# An antibody interface with nucleoid-associated protein NH26_16535

The target was NH26_16535, a nucleoid-associated protein from the Bacteroidota/Chlorobiota group, or possibly one domain of it. Its binding site combined a helical surface with two strands and the glycine-rich loop between them.

Target sequence: MDFSNMFGQLKDVQEKLKAAQEELVNVVAEADAGGGMVRCVANAKKQVIKLEIDPLLCKEEDKEMLQDLVIAAVNKAIAEADQKGQERLMKTTKGMMPNIPGMDFGNLG

Starting antibody Fv: VH: QVQLVQSGAEVKKPGASVKVSCKAFGYTFTKSFIHWVRQAPGQGLEWVGWIYPSSGRTNYAQKFQGRVTMTRDTSISTAYMELSRLRSDDTAVYYCARENLQDWGFDIWGQGTMVTVSS VL: DIQMTQSPSSVSASVGDRVTIACRASESIRNALNWYQQRPGKAPQLLIYAASNLESGVPSRFSGSGSGTDFTLTINSLQPEDFATYYCQQIYILPLTFGGGTKLEIK

Predicted starting complex, target first:
Amino acid sequence: MDFSNMFGQLKDVQEKLKAAQEELVNVVAEADAGGGMVRCVANAKKQVIKLEIDPLLCKEEDKEMLQDLVIAAVNKAIAEADQKGQERLMKTTKGMMPNIPGMDFGNLG
Amino acid sequence: QVQLVQSGAEVKKPGASVKVSCKAFGYTFTKSFIHWVRQAPGQGLEWVGWIYPSSGRTNYAQKFQGRVTMTRDTSISTAYMELSRLRSDDTAVYYCARENLQDWGFDIWGQGTMVTVSS
Amino acid sequence: DIQMTQSPSSVSASVGDRVTIACRASESIRNALNWYQQRPGKAPQLLIYAASNLESGVPSRFSGSGSGTDFTLTINSLQPEDFATYYCQQIYILPLTFGGGTKLEIK
């Protein structure tokens, strides 16, 4: 096996992976809770970008429901955005990765 | 075991009311929506409304507004749906279903309660 | 209100076939669409949530796709136990609404 050629391929994969990781801020997902009473947009960098709350929830008697729905919408949006980000990273490196032990290090996630 | 167990079948005359119960087991009753969905014989699914048991807040489809009342008793983990001024076209199986806030969709359904409205 | 339109209303297929069921929303619901299976005489069961996520315990031959207004449920390699009626549901905005259902019959 030509190690010089394999080293070049590994470098190309690393460069593409770094570029894909830098773009994760643009990988977004939306989620709702309570039939749209709370809506959230998050990105694959685990940042909440937008949170919309139905004014009907903004009463003191609805405080616990509001908290529950906000937590649910935020957690769902972050989880879906993270899944999309991981899929983007895997697709970026698929077909270019040599079969070398250690290429599955956790730096892909 | 997570489950919802509903009260038994009912036969009613037009103009009467019916109250169906839905008892929750195996999860935190106050932290999930309970939805009510009906299905007329041979027909599709129709959403009636929901209740959030912690607060008691409800939302009803406009078709049922003024005829349906959803309540709960958190001490026995039980939700109720009462439908008044019954008509023959209210004949249906009535389901309760849990909406899990951690995921989406109605992941646990009761077995259904047949309500028959006839003269 | 958001109207959900399923097609076809019924389909006959053989064991091993690939079956596709369509669901269209009257306006965008983003990814807020669920699929349910209902066997005769039974309560509905959740199959797919958020358009494409498989519920725990559901066989991998089921898959969902789509966003916005057009959604698809696909059954790869149809099995005898898949003989049921399938419903889509939007959970984007109240009132929640279901499609009219698709009855799957095995030849």

All structures and binding outcomes described here came from computation, not from experiment. Residues are numbered sequentially along each chain, without an antibody numbering scheme.

In the starting model, the heavy chain covered the target's helical residues Met65, Asp68, Leu69 and Lys76, while the light chain met target Glu30, Gly35 and Arg39. Each variant was built from, and compared with, the best design so far, called the template.

## The heavy-chain loops and neighbouring CDR-L3

The first variant evaluated was heavy-chain Y52F + W104M with light-chain L94Y, and it was predicted to be a far looser binder than the template. Heavy-chain Tyr52 had rested against target Met65 and Asp68 and hydrogen-bonded to the latter, using a hydroxyl that phenylalanine lacks. Heavy-chain Trp104 had lain against target Ala31 and Lys76, and light-chain Leu94 against target Gly35. The variant could not be placed reliably on the target, so its new contacts were unknown.

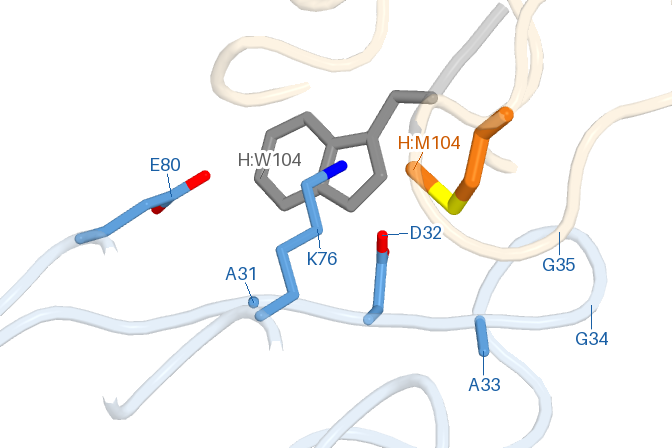
Heavy-chain W104M, with the old side chain in gray, the new one in orange and target residues, including Ala31 and Lys76, in blue. Only one of the repeated predictions is pictured each time, with dashes for its possible hydrogen bonds; the discussion ignores those that don't recur across predictions.

As for heavy-chain S54D + D103R, this variant was predicted to bind more tightly, and it became the template. In CDR-H2, Ser54 had hydrogen-bonded to target Glu64, whereas Asp54 put a negative charge near both Glu64 and Asp68. In CDR-H3, Asp103 had made a backbone hydrogen bond to target Lys76, which Arg103 only grazed. Heavy-chain Arg57 gained packing against target Asp62, but the contacts at the substituted positions did not explain the improvement.

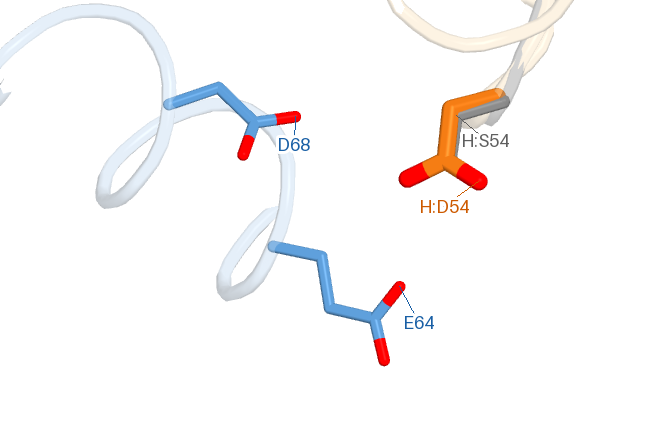
Heavy-chain S54D beside target Glu64 and Asp68.

For heavy-chain D54S with light-chain I91A + Y92Q, predicted affinity went sharply down. Heavy-chain Ser54 recovered its hydrogen bond to target Glu64, and light-chain position 91 remained in marginal contact. Light-chain Gln92, however, lost the packing and backbone hydrogen bond that Tyr92 had made with target Arg39, and light-chain Leu94 let go of target Gly35. This loosening of CDR-L3 plausibly outweighed the gains, which included a salt bridge from heavy-chain Lys31 to target Glu64.

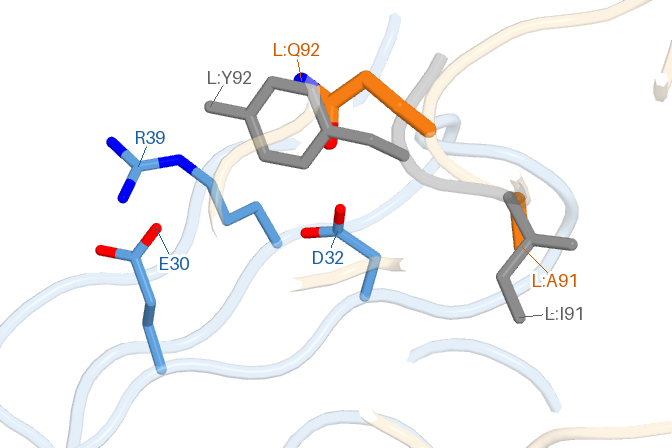
Light-chain I91A + Y92Q with target Glu30, Asp32 and Arg39.

With heavy-chain L101W and light-chain I93L, modelled binding deteriorated greatly against the template. Leu101 in CDR-H3 had made a hydrophobic contact with target Leu69, while Ile93 in CDR-L3 had only brushed target Gly35 and Arg39. No dependable complex emerged. Tryptophan may have been too bulky to lie against the helix, although its effect was not isolated.

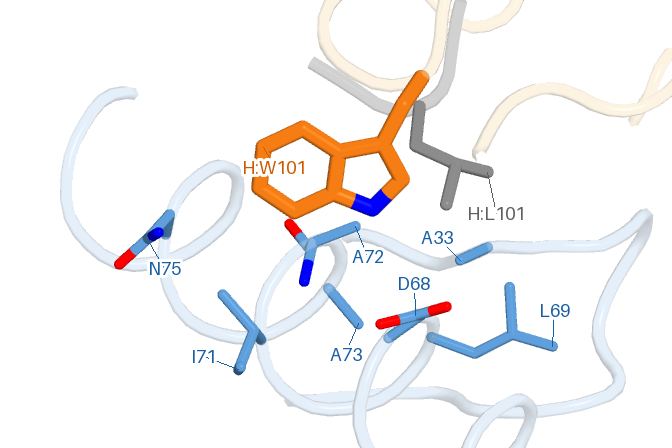
Heavy-chain L101W, overlaid on the template's pose, near target Asp68, Leu69 and Ala72.

The variant carrying heavy-chain Y52H + R103D and light-chain I91L was computed as likely far looser than the template. Histidine, being shorter, might not have reproduced the hydrogen bond from heavy-chain Tyr52 to target Asp68. The other two substitutions replaced residues that had scarcely met the target, though one undid part of the earlier favorable pair. The binding geometry was too uncertain to settle the cause.

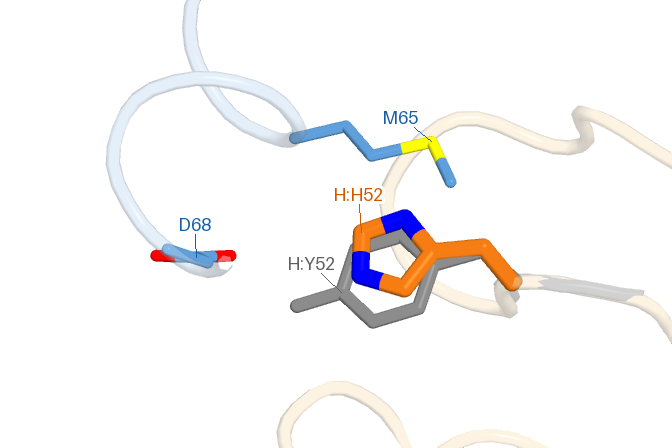
Heavy-chain Y52H, superimposed on the template's pose, with target Met65 and Asp68.

Next evaluated was heavy-chain F33W + D54T + L101F, and the result was a much looser predicted binder. Heavy-chain Phe33 had fitted against target Gly34, Met65 and Leu69, sharing that leucine with heavy-chain Leu101. Enlarging both side chains could have crowded this hydrophobic patch, even as heavy-chain Thr54 removed a charge near two target acids. Without a trustworthy model of the complex, crowding remained an inference.

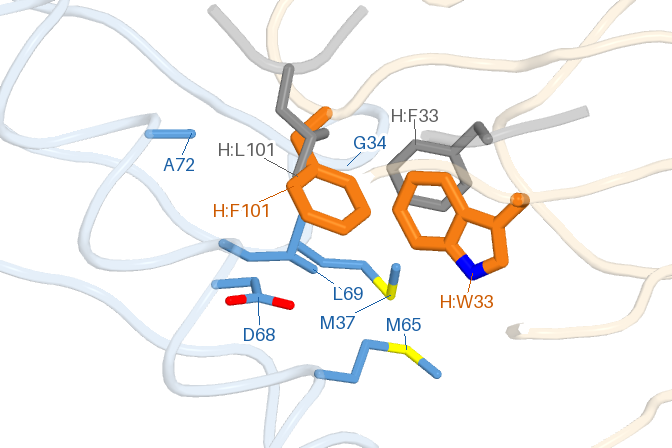
Heavy-chain F33W + L101F around target Gly34, Met65, Leu69 and Ala72.

## CDR-L3 and the glycine-rich loop

Turning to heavy-chain F33Y with light-chain I91L + Y92F, the variant was predicted to bind far more loosely. It also sat differently on the target. Heavy-chain Tyr33 left the patch that phenylalanine had occupied and hydrogen-bonded to the backbone of target Gly36. Light-chain Leu91 made a backbone hydrogen bond with target Gly35, and light-chain Phe92 moved from target Arg39 to Gly34, Asp68, Leu69 and Ala72. These new contacts apparently did not compensate for the arrangement they replaced.

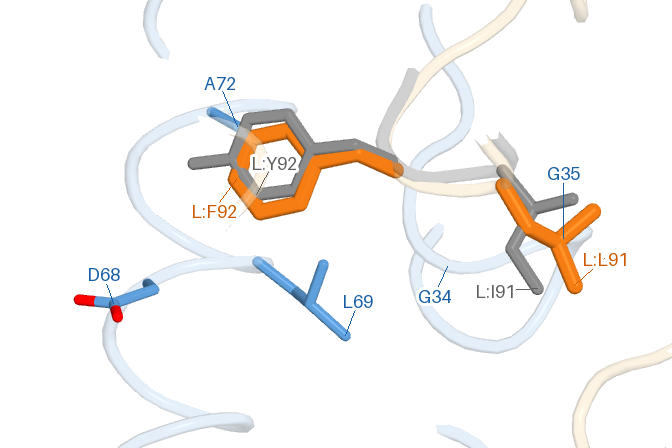
Light-chain I91L + Y92F, with the template laid onto the new pose, near target Gly34, Gly35, Asp68, Leu69 and Ala72.

For heavy-chain Y52F with light-chain Y92F, computed affinity dropped steeply. Both rings were kept, and only two hydroxyl groups were removed. Heavy-chain Tyr52 had hydrogen-bonded to target Asp68 through its side chain, whereas light-chain Tyr92 had bonded to target Arg39 through its backbone. That made the first loss easier to rationalize, but the variant had no reliable placement, and either substitution could have mattered.

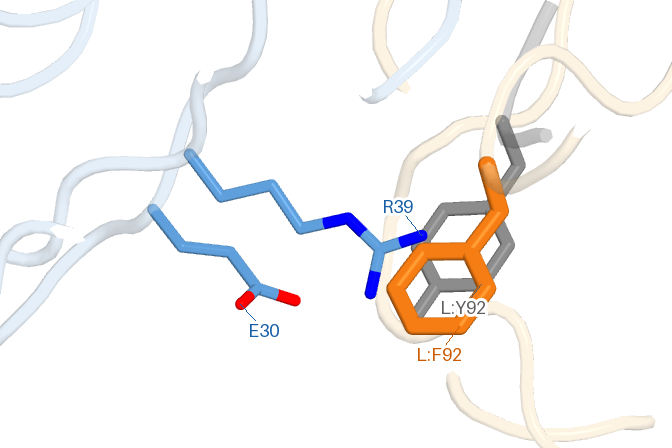
Light-chain Y92F beside target Glu30 and Arg39.

With heavy-chain W104M and light-chain L94Y, predicted binding worsened severely. No convincing complex formed in the model, even with heavy-chain Tyr52 intact this time. Methionine lacks the broad ring that heavy-chain Trp104 had laid against target Ala31 and Lys76. Light-chain Leu94 had both touched target Gly35 and shared a backbone hydrogen bond with it, a close approach that tyrosine might have obstructed.

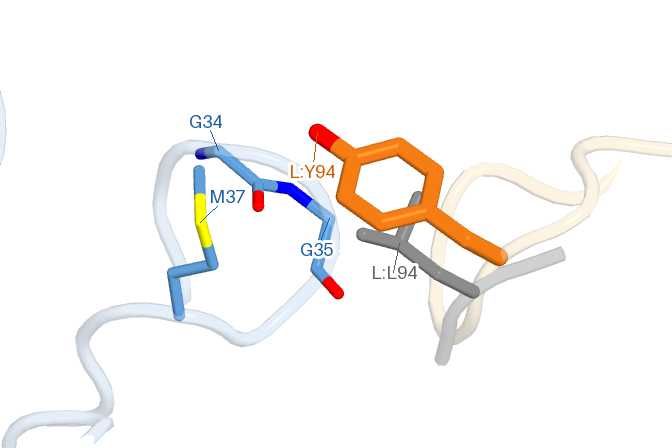
Light-chain L94Y near target Gly34, Gly35 and Met37.

The light-chain R30K + Y92M variant was expected to be far looser than the template. Lys30 kept arginine's salt bridge to target Glu30 but lay near the like-charged target Arg39. Met92 still leaned on Arg39, without the backbone hydrogen bond, and light-chain Leu94 lost its hold on target Gly35. The Gln92 variant had shown the same loss, suggesting that Tyr92 helped position the rest of CDR-L3.

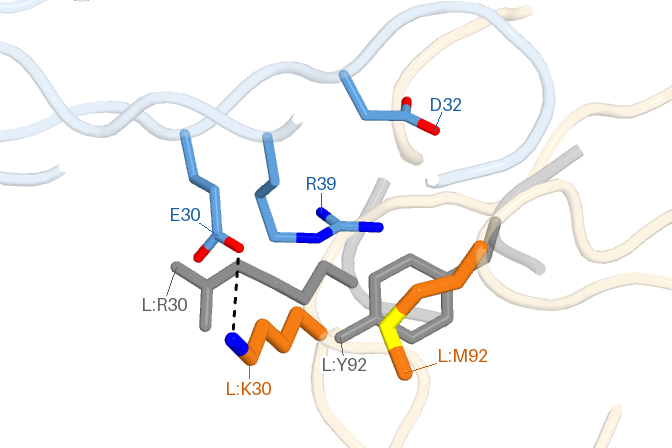
Light-chain R30K + Y92M with target Glu30, Asp32 and Arg39.

## CDR-H2 and the acids around target Met65

Evaluation of heavy-chain Y52R + S55K gave a much looser predicted binder than the template. Two positive charges might have seemed suited to this acidic region, where heavy-chain Ser55 had only skimmed target Asp62 and Met65. Arginine, however, removed the aromatic ring that had rested on target Met65 and Asp68. The new contacts could not be established, but charge matching was apparently not enough.

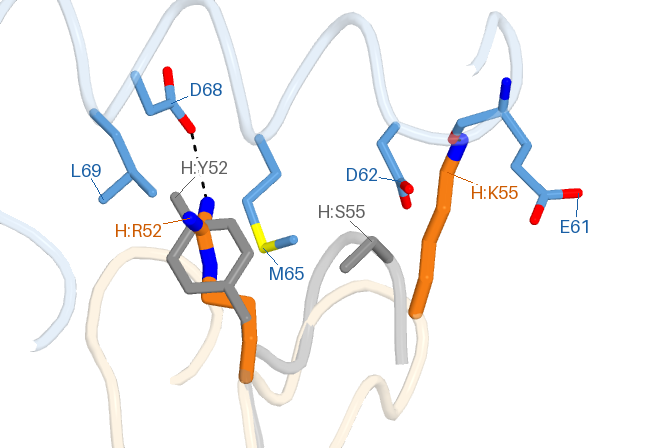
Heavy-chain Y52R + S55K among target Glu61, Asp62, Met65 and Asp68.

As for heavy-chain S55D + R57K with light-chain Y92R, the variant was modelled as binding far more loosely. Heavy-chain Arg57 had formed a salt bridge with target Asp62, packed against Asp62 and Met65, and hydrogen-bonded to the backbone of target Leu56. Lysine keeps the charge but lacks arginine's flat, many-donor end. Heavy-chain Asp55 might also have repelled target Asp62, and light-chain Arg92 target Arg39, though no reliable structure was available to check.

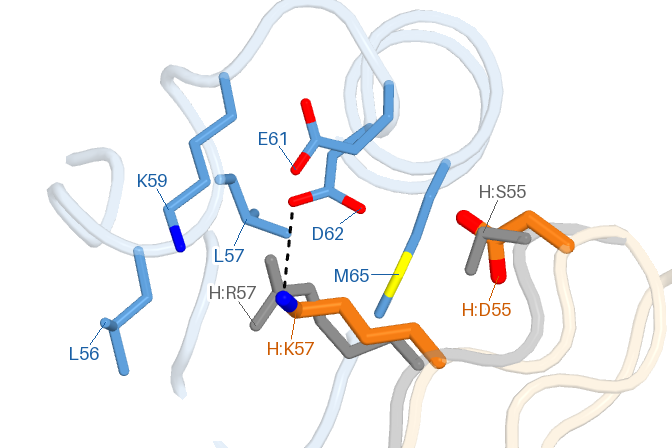
Heavy-chain S55D + R57K near target Leu56, Glu61, Asp62 and Met65.

For heavy-chain S55D with light-chain Y92L, predicted affinity was far down. Keeping heavy-chain Arg57 did not restore a well-defined complex. The variant still introduced an acid at a position near target Asp62, and it removed the ring that had lain against target Arg39. Either change could have been responsible.

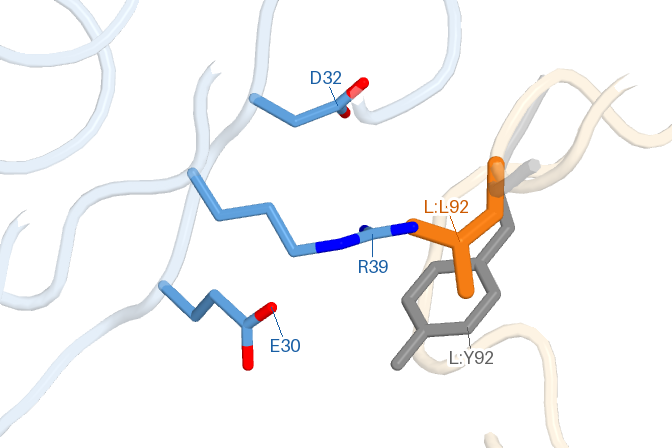
Light-chain Y92L, overlaid on the template's pose, with target Glu30, Asp32 and Arg39.

## The light-chain loops along the strands and helix

With light-chain R30H + I91H + I93N, predicted binding improved, and all three substitutions were carried into the template. His30 stayed against target Glu30, exchanging a salt bridge for a hydrogen bond. Where the two isoleucines had hardly reached the target, His91 now hydrogen-bonded to target Asp32 and Asn93 to target Arg39. Polar side chains thus seemed to suit these charged strands, although no single substitution could be credited.

Elsewhere, heavy-chain Arg57 gained a salt bridge to target Glu61 while losing its packing against Asp62. Heavy-chain Leu101 reached target Ala72, and light-chain Asn53 hydrogen-bonded to target Glu80.

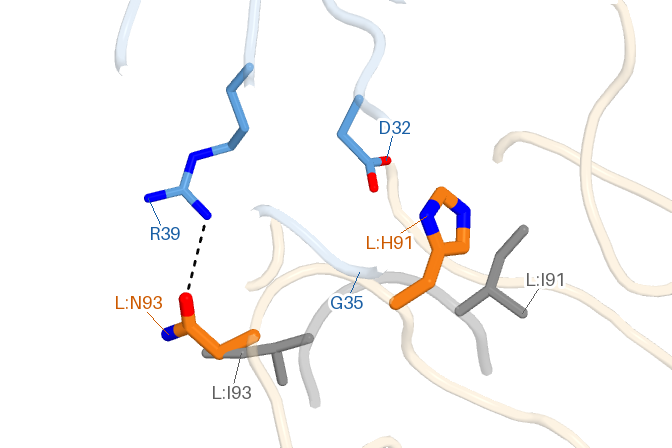
Light-chain I91H + I93N with target Asp32, Gly35 and Arg39.

The variant combining heavy-chain Y52Q and light-chain H91N was computed as likely far looser than this template. Both substitutions replaced a ring with an amide, putting at risk the hydrogen bonds from heavy-chain Tyr52 to target Asp68 and from light-chain His91 to target Asp32. Amides can also donate hydrogen bonds, so reach or shape may have been lacking, but the docking was too uncertain to tell.

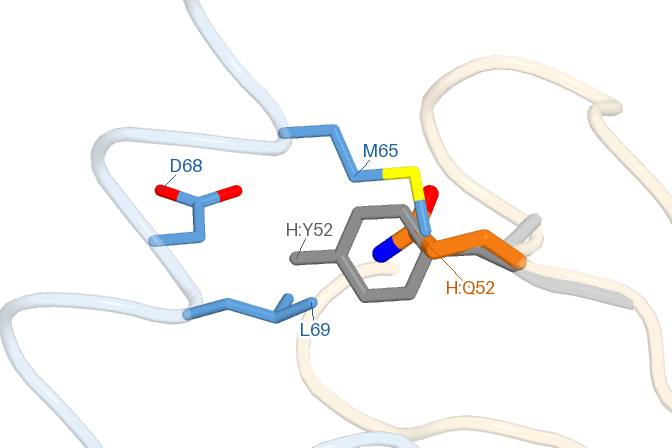
Heavy-chain Y52Q, superimposed on the template's pose, near target Met65, Asp68 and Leu69.

When light-chain N31T + N53R was evaluated, the result was a tighter predicted binder, and it became the template. In CDR-L1, Asn31 had only grazed target Glu30, and Thr31 made no consistent contact. In CDR-L2, Arg53 replaced asparagine's hydrogen bond to target Glu80 with salt bridges to Glu80 and Glu87, and it packed against target Glu80 and Gln83. A long, positive side chain on this acidic stretch of helix was the likelier source of the gain, although it was not tested alone.

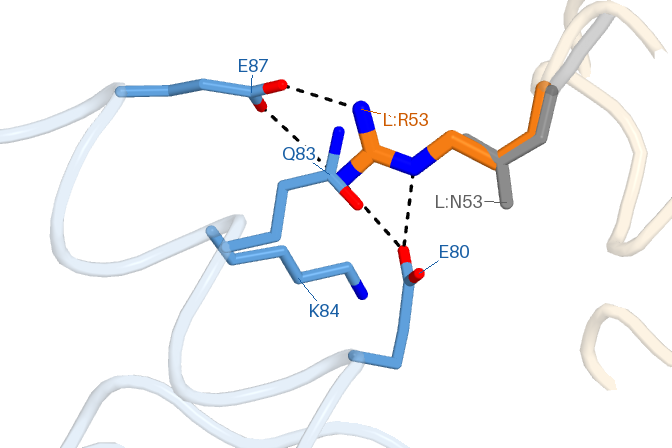
Light-chain N53R beside target Glu80, Gln83, Lys84 and Glu87.

## The whole interface

The best design carried heavy-chain S54D + D103R and light-chain R30H + N31T + N53R + I91H + I93N. It was predicted to bind far better than the starting Fv, and its interface was modelled with confidence.

Final design: VH: QVQLVQSGAEVKKPGASVKVSCKAFGYTFTKSFIHWVRQAPGQGLEWVGWIYPDSGRTNYAQKFQGRVTMTRDTSISTAYMELSRLRSDDTAVYYCARENLQRWGFDIWGQGTMVTVSS VL: DIQMTQSPSSVSASVGDRVTIACRASESIHTALNWYQQRPGKAPQLLIYAASRLESGVPSRFSGSGSGTDFTLTINSLQPEDFATYYCQQHYNLPLTFGGGTKLEIK

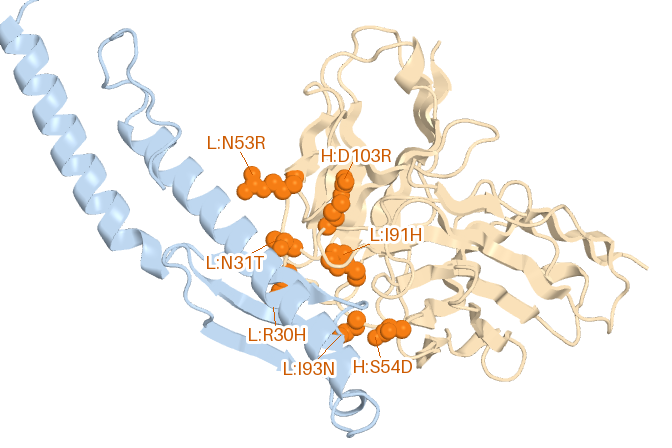
The final complex, with the target in pale blue, the binder in pale orange and side chains that differ from the start as orange spheres.

The predictions favored an aromatic and hydrophobic heavy-chain core: Phe33, Trp50 and Tyr52 around target Met65, Leu101 against target Leu69 and Ala72, and Trp104 against target Ala31 and Lys76. Light-chain Tyr92 and Leu94 held target Arg39 and Gly35, respectively, through packing and backbone hydrogen bonds.

Around that core, the favored design set positive side chains against target acids: heavy-chain Lys31 at Asp68, heavy-chain Arg57 at Glu61 and Asp62, and light-chain Arg53 at Glu80 and Glu87. Along the strands, the predictions preferred hydrogen-bonding residues, with light-chain His30, His91 and Asn93 meeting target Glu30, Asp32 and Arg39. Heavy-chain Asp54 and Arg103 were favored as a pair, without a clear structural reason.

The predictions argued against enlarging heavy-chain Phe33 or Leu101 or light-chain Leu94, and against replacing heavy-chain Tyr52 or Trp104 or light-chain Tyr92. Every variant that did so fared far worse, though each also carried other substitutions. Overall, predicted binding was best when the core was preserved and polar contacts were added around its edge.